A tryptophan on one strand of very short patch repair endonuclease is the landmark of this site, which also takes in neighboring helices and a loop. The binder is a nanobody. Every structure and outcome here is a model's prediction, and none has been measured.

Target sequence: MADCFTVEKRSRIMASIKAKDTKAELIVRRYLFRQGFRFRVNDVRLVGRPDIVLPKYKSVIFIHGCFWHAHQGCKYFTMPRTNREFWERKLQKNRERDQKVCARLLSLGYNVFIVWECELSPPKKREETLQGLVNEIWNSD

Starting nanobody: QLQLVESGGGLVQAGGSMRLSCAASINLRFYLMGWHRQAPGKQRELVAKISNYGTDYADSVKGRFTISRDNTKNTVYLQMNSLKVEDTAVYYCAAGRSVTQFAYWGQGTQVTVSS

Folding the sequences together gives this model.
């Protein structure tokens, strides 16, 4: 059976995922800014290089693409049928990395939040997601 | 508004089994969920937690208790087997949008294990 994903198609899929993560990052950053939060972005000094760091609340936010982080039970994640062993290994490695980073941040006393890109669409769901996130960050101290 | 309602508690003899349920008013798919307990005169302690990264248990309940969830029913469960008198406590369901800390708590359900 012919594979529905060629190398070229896989490259376009990867580029699309990166572009969505960029848009998702901007959506979350703008919301936090409007709510009056001070934060750092892409702090390379902290394990896992969280997308957003809120020092006042000892909190970090990761914005996860549903494909790259193999979001279980998500309609935006489907295991590729072509080169399946490669993708299974790569996505499992990503999941293991995510687990280790979260555990390390917890051991350092951080409150860790995950925002999945699917939680930011449509705009009504986006608002619910971001209100819940902010409310919990505010209440974390 | 996130509400958590525990059920399934009661009286059970030592060595018995009991299953606690926690119904949530919202979708739990992106939440850290857990069970804590507080025995008389003691501080509340974590019993079990579940997230997208797996489960974790207090040493005192490993091998006897199992946490699980059914996202289609917005429900988290605690299966308690081989119950001991020291498992007697009020059990609380907890949830958090954070993957490391809990922010929302149920009112609790009493579990009493008699010898």
């Amino acid at each position: 059976m012919a594979d529905c994903f060629t190398v070229e198609k896989r490259s376009r899929i990867m580029a699309s995922i990166k572009a969505k993560d960029t848009k998702a990052e901007l959506i979350v950053r703008r919301y936090l800014f409007r709510q009056g939060f001070r934060f750092r972005v892409n702090d390379v000094r902290l394990v896992g290089r969280p997308d957003i760091v809120l020092p006042k609340y000892k909190s970090v936010i990761f914005i996860h693409g549903c494909f790259w982080h193999a979001h279980q039970g998500c309609k935006y994640f489907t295991m590729p049928r072509t080169n399946r062993e490669f993708w299974e290994r790569k996505l499992q490695k990503n999941r293991e990395r995510d687990q280790k980073v979260c555990a390390r941040l917890l051991s350092l006393g951080y409150n860790v939040f995950i925002v999945w890109e699917c939680e930011l669409s449509p705009p009504k769901k986006r608002e619910e997601t971001l209100q819940g996130l902010v409310n919990e960050i505010w209440n974390s101290d | 508004q996130l509400q958590l309602v525990e059920s399934g508690g009661g009286l059970v003899q030592a060595g018995g089994s009991m299953r606690l349920s926690c119904a949530a008013s919202i979708n739990l798919r992106f939440y850290l969920m857990g069970w804590h307990r507080q025995a008389p005169g003691k501080q509340r302690e974590l019993v079990a937690k579940i997230s997208n990264y797996g489960t974790d248990y207090a040493d005192s309940v490993k091998g006897r208790f199992t946490i699980s969830r059914d996202n289609t029913k917005n429900t988290v469960y605690l299966q308690m087997n081989s119950l001991k008198v020291e498992d007697t406590a009020v059990y609380y369901c907890a949830a958090g949008r954070s993957v490391t800390q809990f922010a929302y708590w149920g009112q609790g359900t009493q579990v009493t294990v008699s010898s």

Numbering runs sequentially along each chain, with no antibody scheme. That tryptophan is target W116, and the nanobody starts with CDR1 against it and CDR3 along target residues N111 to I114. Each step makes one swap in the working design, meaning the best nanobody so far.

## Step 1: R29→S

R29 in CDR1 hydrogen-bonds to the backbone of target G73. Modeling suggests that with serine here the binder gains affinity, and the swap is kept. S29 has no steady contact, but binder F30 now reaches target K125. A smaller side chain may let the loop settle better.

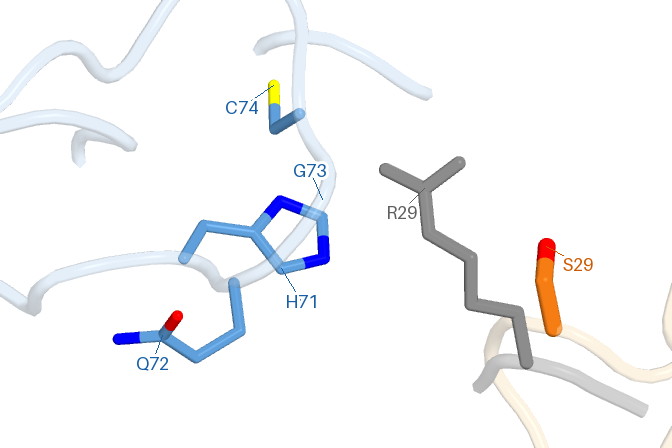
R29→S, with the old side chain gray, the new one orange, and target H71, Q72, G73 and C74 blue. Only one of the repeated predictions is pictured each time, with dashes for its possible hydrogen bonds; the text counts only contacts that most of the models share.

## Step 2: S51→V

S51 in CDR2 has no lasting contact with the target. Against the working design, valine leaves predicted affinity about level, so serine stays. V51 makes no steady contact either, and a new one between binder Y53 and target I114 brings no evident benefit.

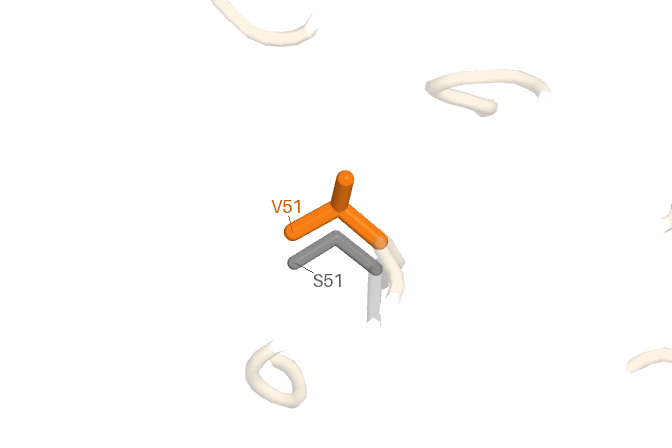
S51→V, with no target residue close enough to draw.

## Step 3: Y53→H

Y53 in CDR2 lies against target helix residues D98 and Q99, and its backbone hydrogen-bonds to Q99. With histidine, predicted binding deteriorates. H53 only grazes Q99, and binder T100 loses its hydrogen bonds to target N111 and V112. The smaller, more polar ring probably covers the helix less well.

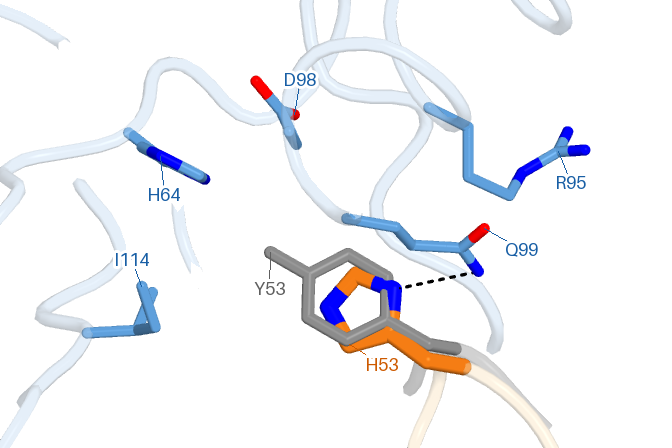
Y53→H near target R95, D98, Q99 and I114.

## Step 4: Y53→F

This swap removes just the hydroxyl from the ring lying on target D98 and Q99. The modeled complex suggests looser binding, so tyrosine stays. F53 keeps those contacts and adds target C102, but binder S98 and T100 lose hydrogen bonds to the target strand. The local contacts don't explain the loss, and the hydroxyl may matter indirectly.

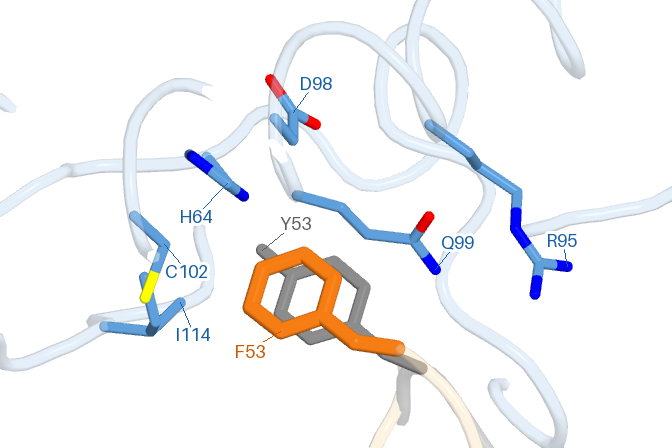
Y53→F beside target D98, Q99 and C102.

## Step 5: S98→W

S98 in CDR3 rests on target F113 and hydrogen-bonds with target N111, V112 and E136. Modeling suggests that with tryptophan the binder loses a great deal of affinity. No reliable pose emerges, so new contacts can't be read. Most likely the indole has no room so close to the strand.

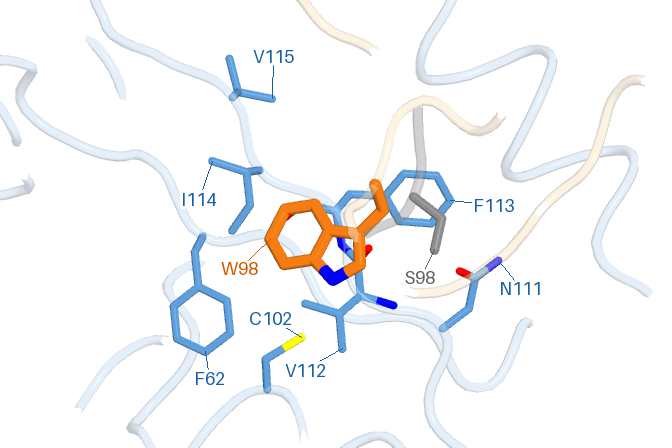
S98→W laid onto the earlier design's pose, with target N111, V112, F113 and I114.

## Step 6: R97→I

R97 in CDR3 forms a salt bridge with target E119, hydrogen-bonds to the backbone of target I114, and leans on target F113 and E136. Relative to the working design, isoleucine sharply lowers predicted affinity. The model cannot place this variant with confidence. A short, branched hydrophobe presumably cannot replace arginine's reach and charge beside two glutamates.

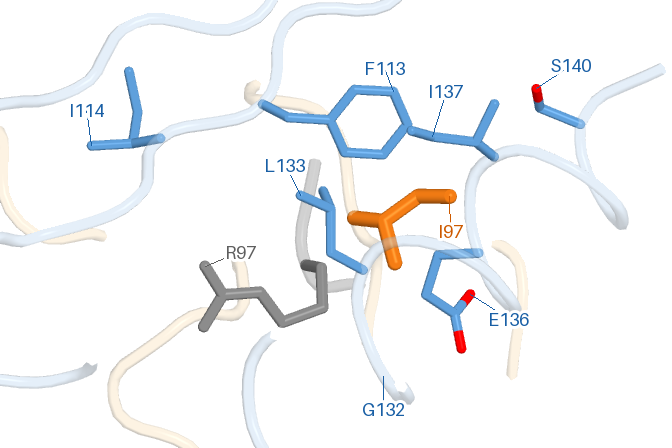
R97→I among target F113, I114, L133 and E136.

## Step 7: Y31→P

Y31 in CDR1 only brushes target E136. With proline, predicted binding improves, and the swap joins S29 in the working design.

P31 sits against target I114, and the contacts around it rearrange. Binder L28 meets target K125, while binder S29 hydrogen-bonds to target H71 and, through its backbone, to target E119. Binder F30 gives up target H71, W116 and C118. Proline restricts the backbone and offers a compact nonpolar ring, so it may both shape the loop and suit the isoleucine.

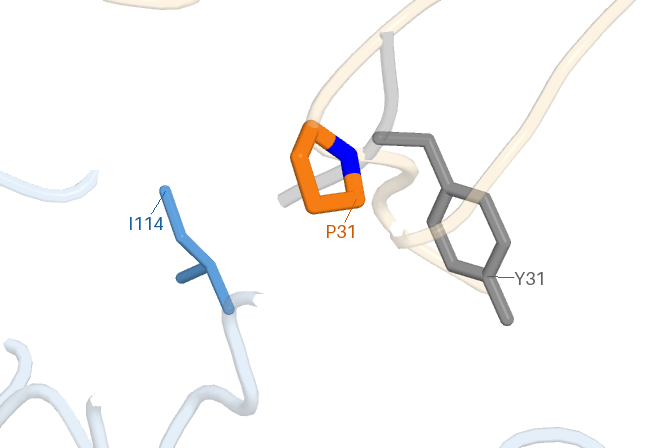
Y31→P beside target I114, with the old binder laid onto the new pose.

## Step 8: T100→R

T100 in CDR3 now rests against target L106. The modeled complex suggests that arginine loosens binding. R100 keeps that contact and hydrogen-bonds to target N111, but binder Q101 loses its own bond to N111, and binder L28 leaves target K125. The long side chain may be displacing a useful neighbor.

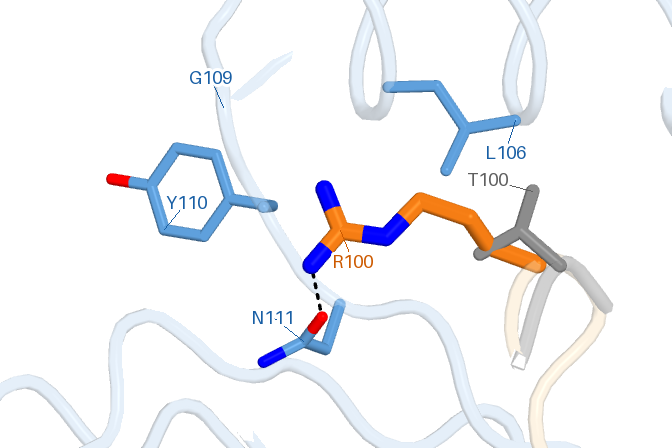
T100→R near target L106, Y110 and N111.

## Step 9: S98→G

At this point binder S98 simply lies against target F113. Modeling suggests that with glycine the binder roughly retains its affinity, and serine stays. G98 makes only glancing contacts, while binder N52 picks up target Q72 and W116. Together with the tryptophan result, this suggests that smallness matters more here than the hydroxyl.

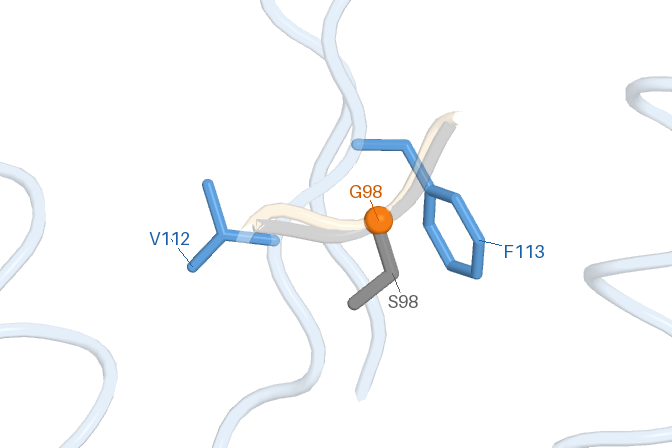
S98→G beside target V112 and F113.

## Step 10: R97→N

In the current pose, binder R97 pairs backbones with target I114, lies along target G132 and L133, and forms a salt bridge with target E136. Against the working design, asparagine greatly lowers computed affinity. N97 preserves the backbone pairing and hydrogen-bonds to E136, but loses the salt bridge and the contact with G132 and L133. As with isoleucine, length and positive charge seem to be what is missing.

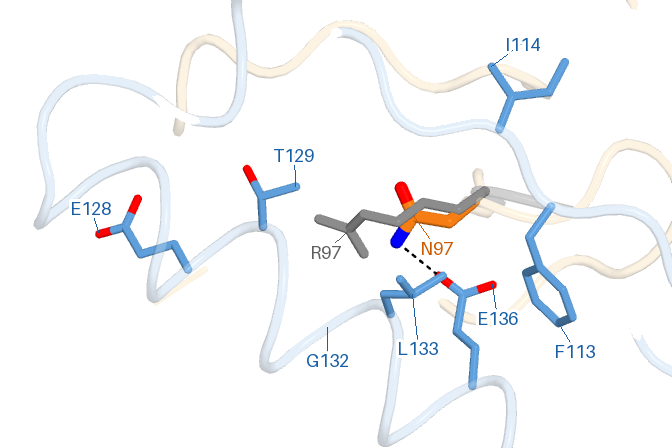
R97→N with target I114, G132, L133 and E136.

## Step 11: Q101→P

Q101 in CDR3 hydrogen-bonds to target N111. With proline, predicted binding deteriorates severely, and no dependable pose is found. Proline removes both the side-chain amide and the backbone NH, and it may bend CDR3 away from the strand.

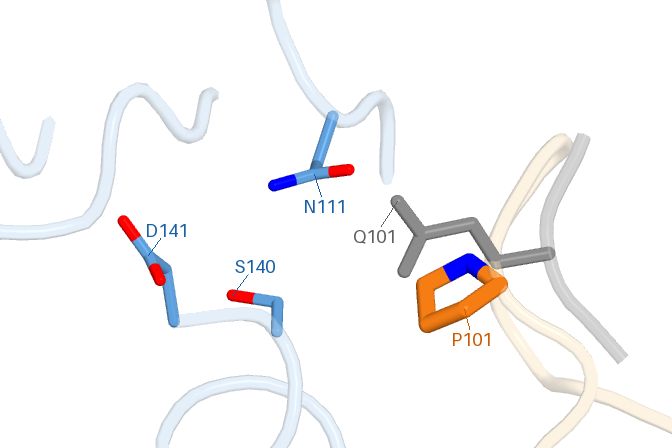
Q101→P near target N111, S140 and D141.

## Step 12: P31→M

Binder P31 sits against target I114. The modeled complex suggests that methionine loosens binding greatly, so proline stays. M31 merely skims target E136, as tyrosine did. Binder F30 and N52 gain target W116, but binder L28 loses target K125 and binder S29 loses its backbone bond to target E119. This partial reversal supports the idea that proline organizes CDR1.

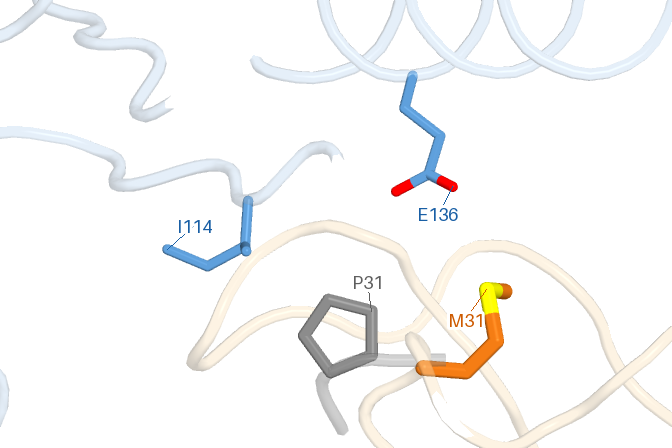
P31→M with target I114 and E136.

## Step 13: V99→W

V99 in CDR3 nestles among target C102, L106, V112 and I114, pairing its backbone with that of V112. Modeling suggests that with tryptophan the binder loses much of its affinity. There is no trustworthy pose to inspect. This hydrophobic patch between helix and strand probably fits valine but cannot hold an indole.

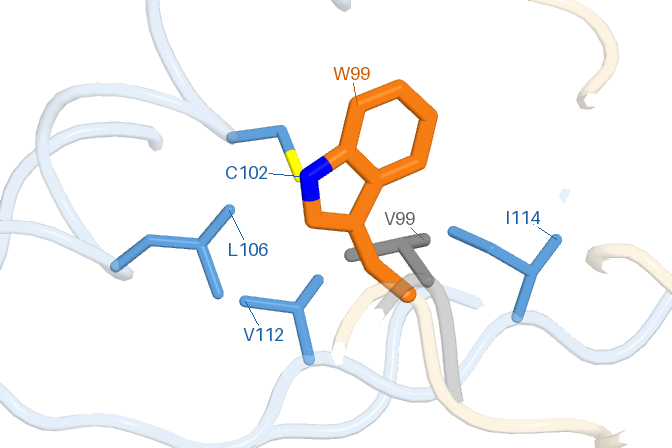
V99→W among target C102, L106, V112 and I114.

## Step 14: S51→V

Binder S51 still has no steady target contact, and valine is now tried with P31 present. Against the working design, it raises predicted affinity and is carried forward.

V51 itself stays off the target. Its neighbor N52 gains a hydrogen bond to the backbone of target H69 and a contact with target W116. Binder S98 bonds to target N111, while binder V99 loses target C102. Branched valine may steady CDR2, and since it was neutral in step 2, the benefit appears to depend on P31.

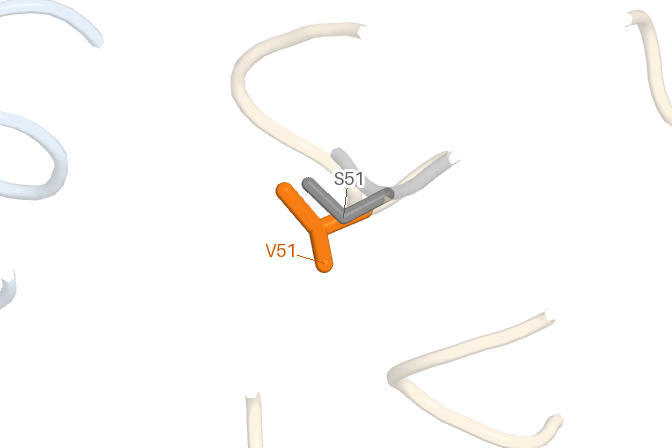
S51→V, with no target residue near enough to be shown.

## Step 15: T100→N

Binder T100 touches target L106. With asparagine, predicted binding is essentially unchanged, so threonine stays. N100 keeps L106 and adds hydrogen bonds to target N111 and the V112 backbone, but binder S98 and Q101 each lose a contact with N111. The neighbors seem to be trading one partner among themselves.

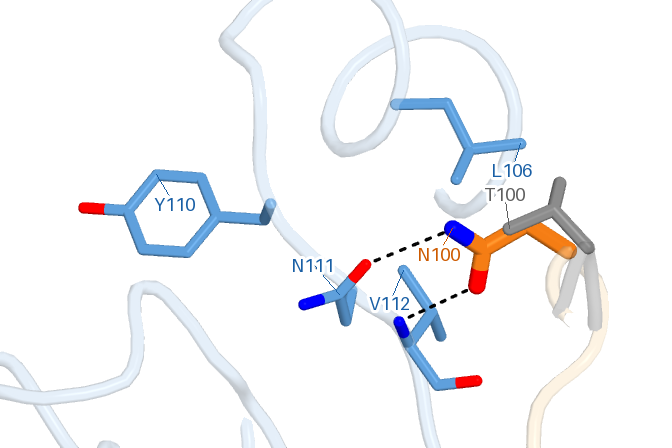
T100→N beside target L106, N111 and V112.

## Step 16: Y53→N

Binder Y53 now covers target D98, Q99 and C102. The modeled complex suggests that asparagine loosens binding. N53 scarcely reaches target Q72 and R95, and binder N52 loses target H69 and W116. A small amide apparently cannot replace the ring's broad contact with the helix.

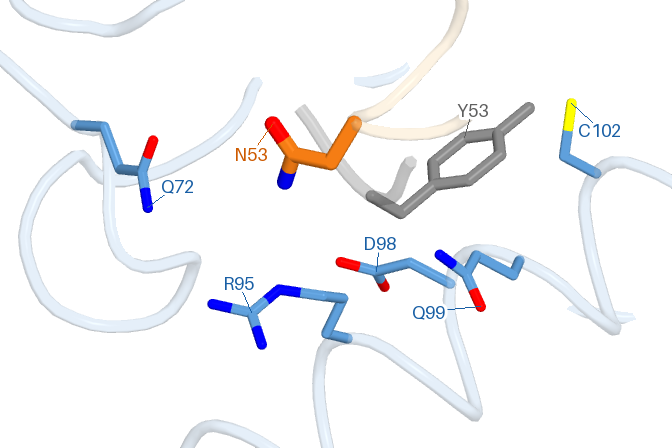
Y53→N with target Q72, R95, D98, Q99 and C102.

## Step 17: S29→W

Binder S29 hydrogen-bonds to target H71 and, through its backbone, to target E119. Modeling suggests that with tryptophan the binder loses affinity, so serine stays. W29 lies against target H71 and W116 but makes neither bond. As with the original arginine, a large side chain seems to suit this position less well than a small polar one.

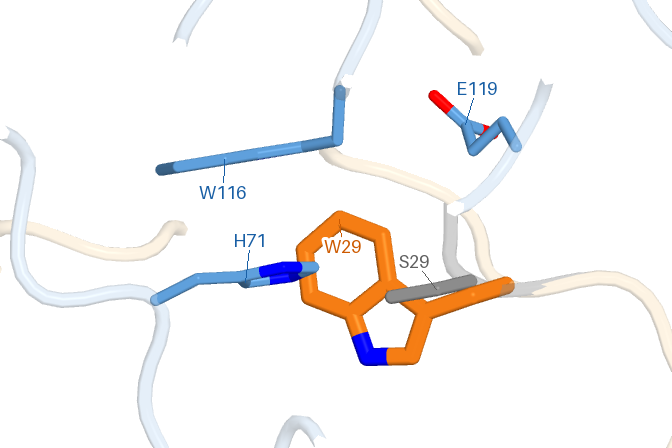
S29→W near target H71, W116 and E119.

## The final design and what the target wants

The best design overall is the one from step 14. It carries R29→S/Y31→P/S51→V and is predicted to bind far better than the start, with a confidently modeled interface.

Final nanobody: QLQLVESGGGLVQAGGSMRLSCAASINLSFPLMGWHRQAPGKQRELVAKIVNYGTDYADSVKGRFTISRDNTKNTVYLQMNSLKVEDTAVYYCAAGRSVTQFAYWGQGTQVTVSS

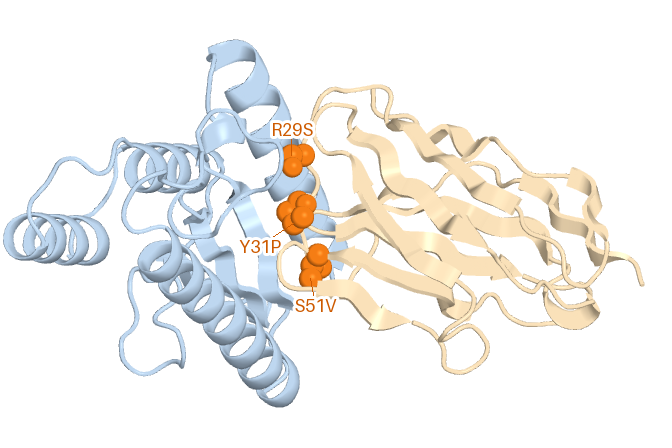
The whole final complex, with the target pale blue, the binder pale orange, and the side chains of R29→S/Y31→P/S51→V as orange spheres.

The predictions favor a CDR3 that pairs its backbone with the target strand at V112 and I114. Binder position 97 wants arginine's length and charge against target E136, position 98 something small over target F113, and position 99 a compact hydrophobe like valine. Threonine or asparagine serves at 100, and glutamine at 101 supplies a hydrogen bond to target N111.

In CDR1, they favor proline at 31 against target I114 and a small polar residue at 29 beside target H71 and E119. In CDR2, tyrosine at 53 suits the target helix better than histidine, phenylalanine or asparagine, and valine at 51 appears to help indirectly once P31 is present.

The swaps to avoid, by these predictions, are tryptophan at binder positions 29, 98 or 99, a shorter uncharged residue at 97, methionine at 31, arginine at 100 and proline at 101.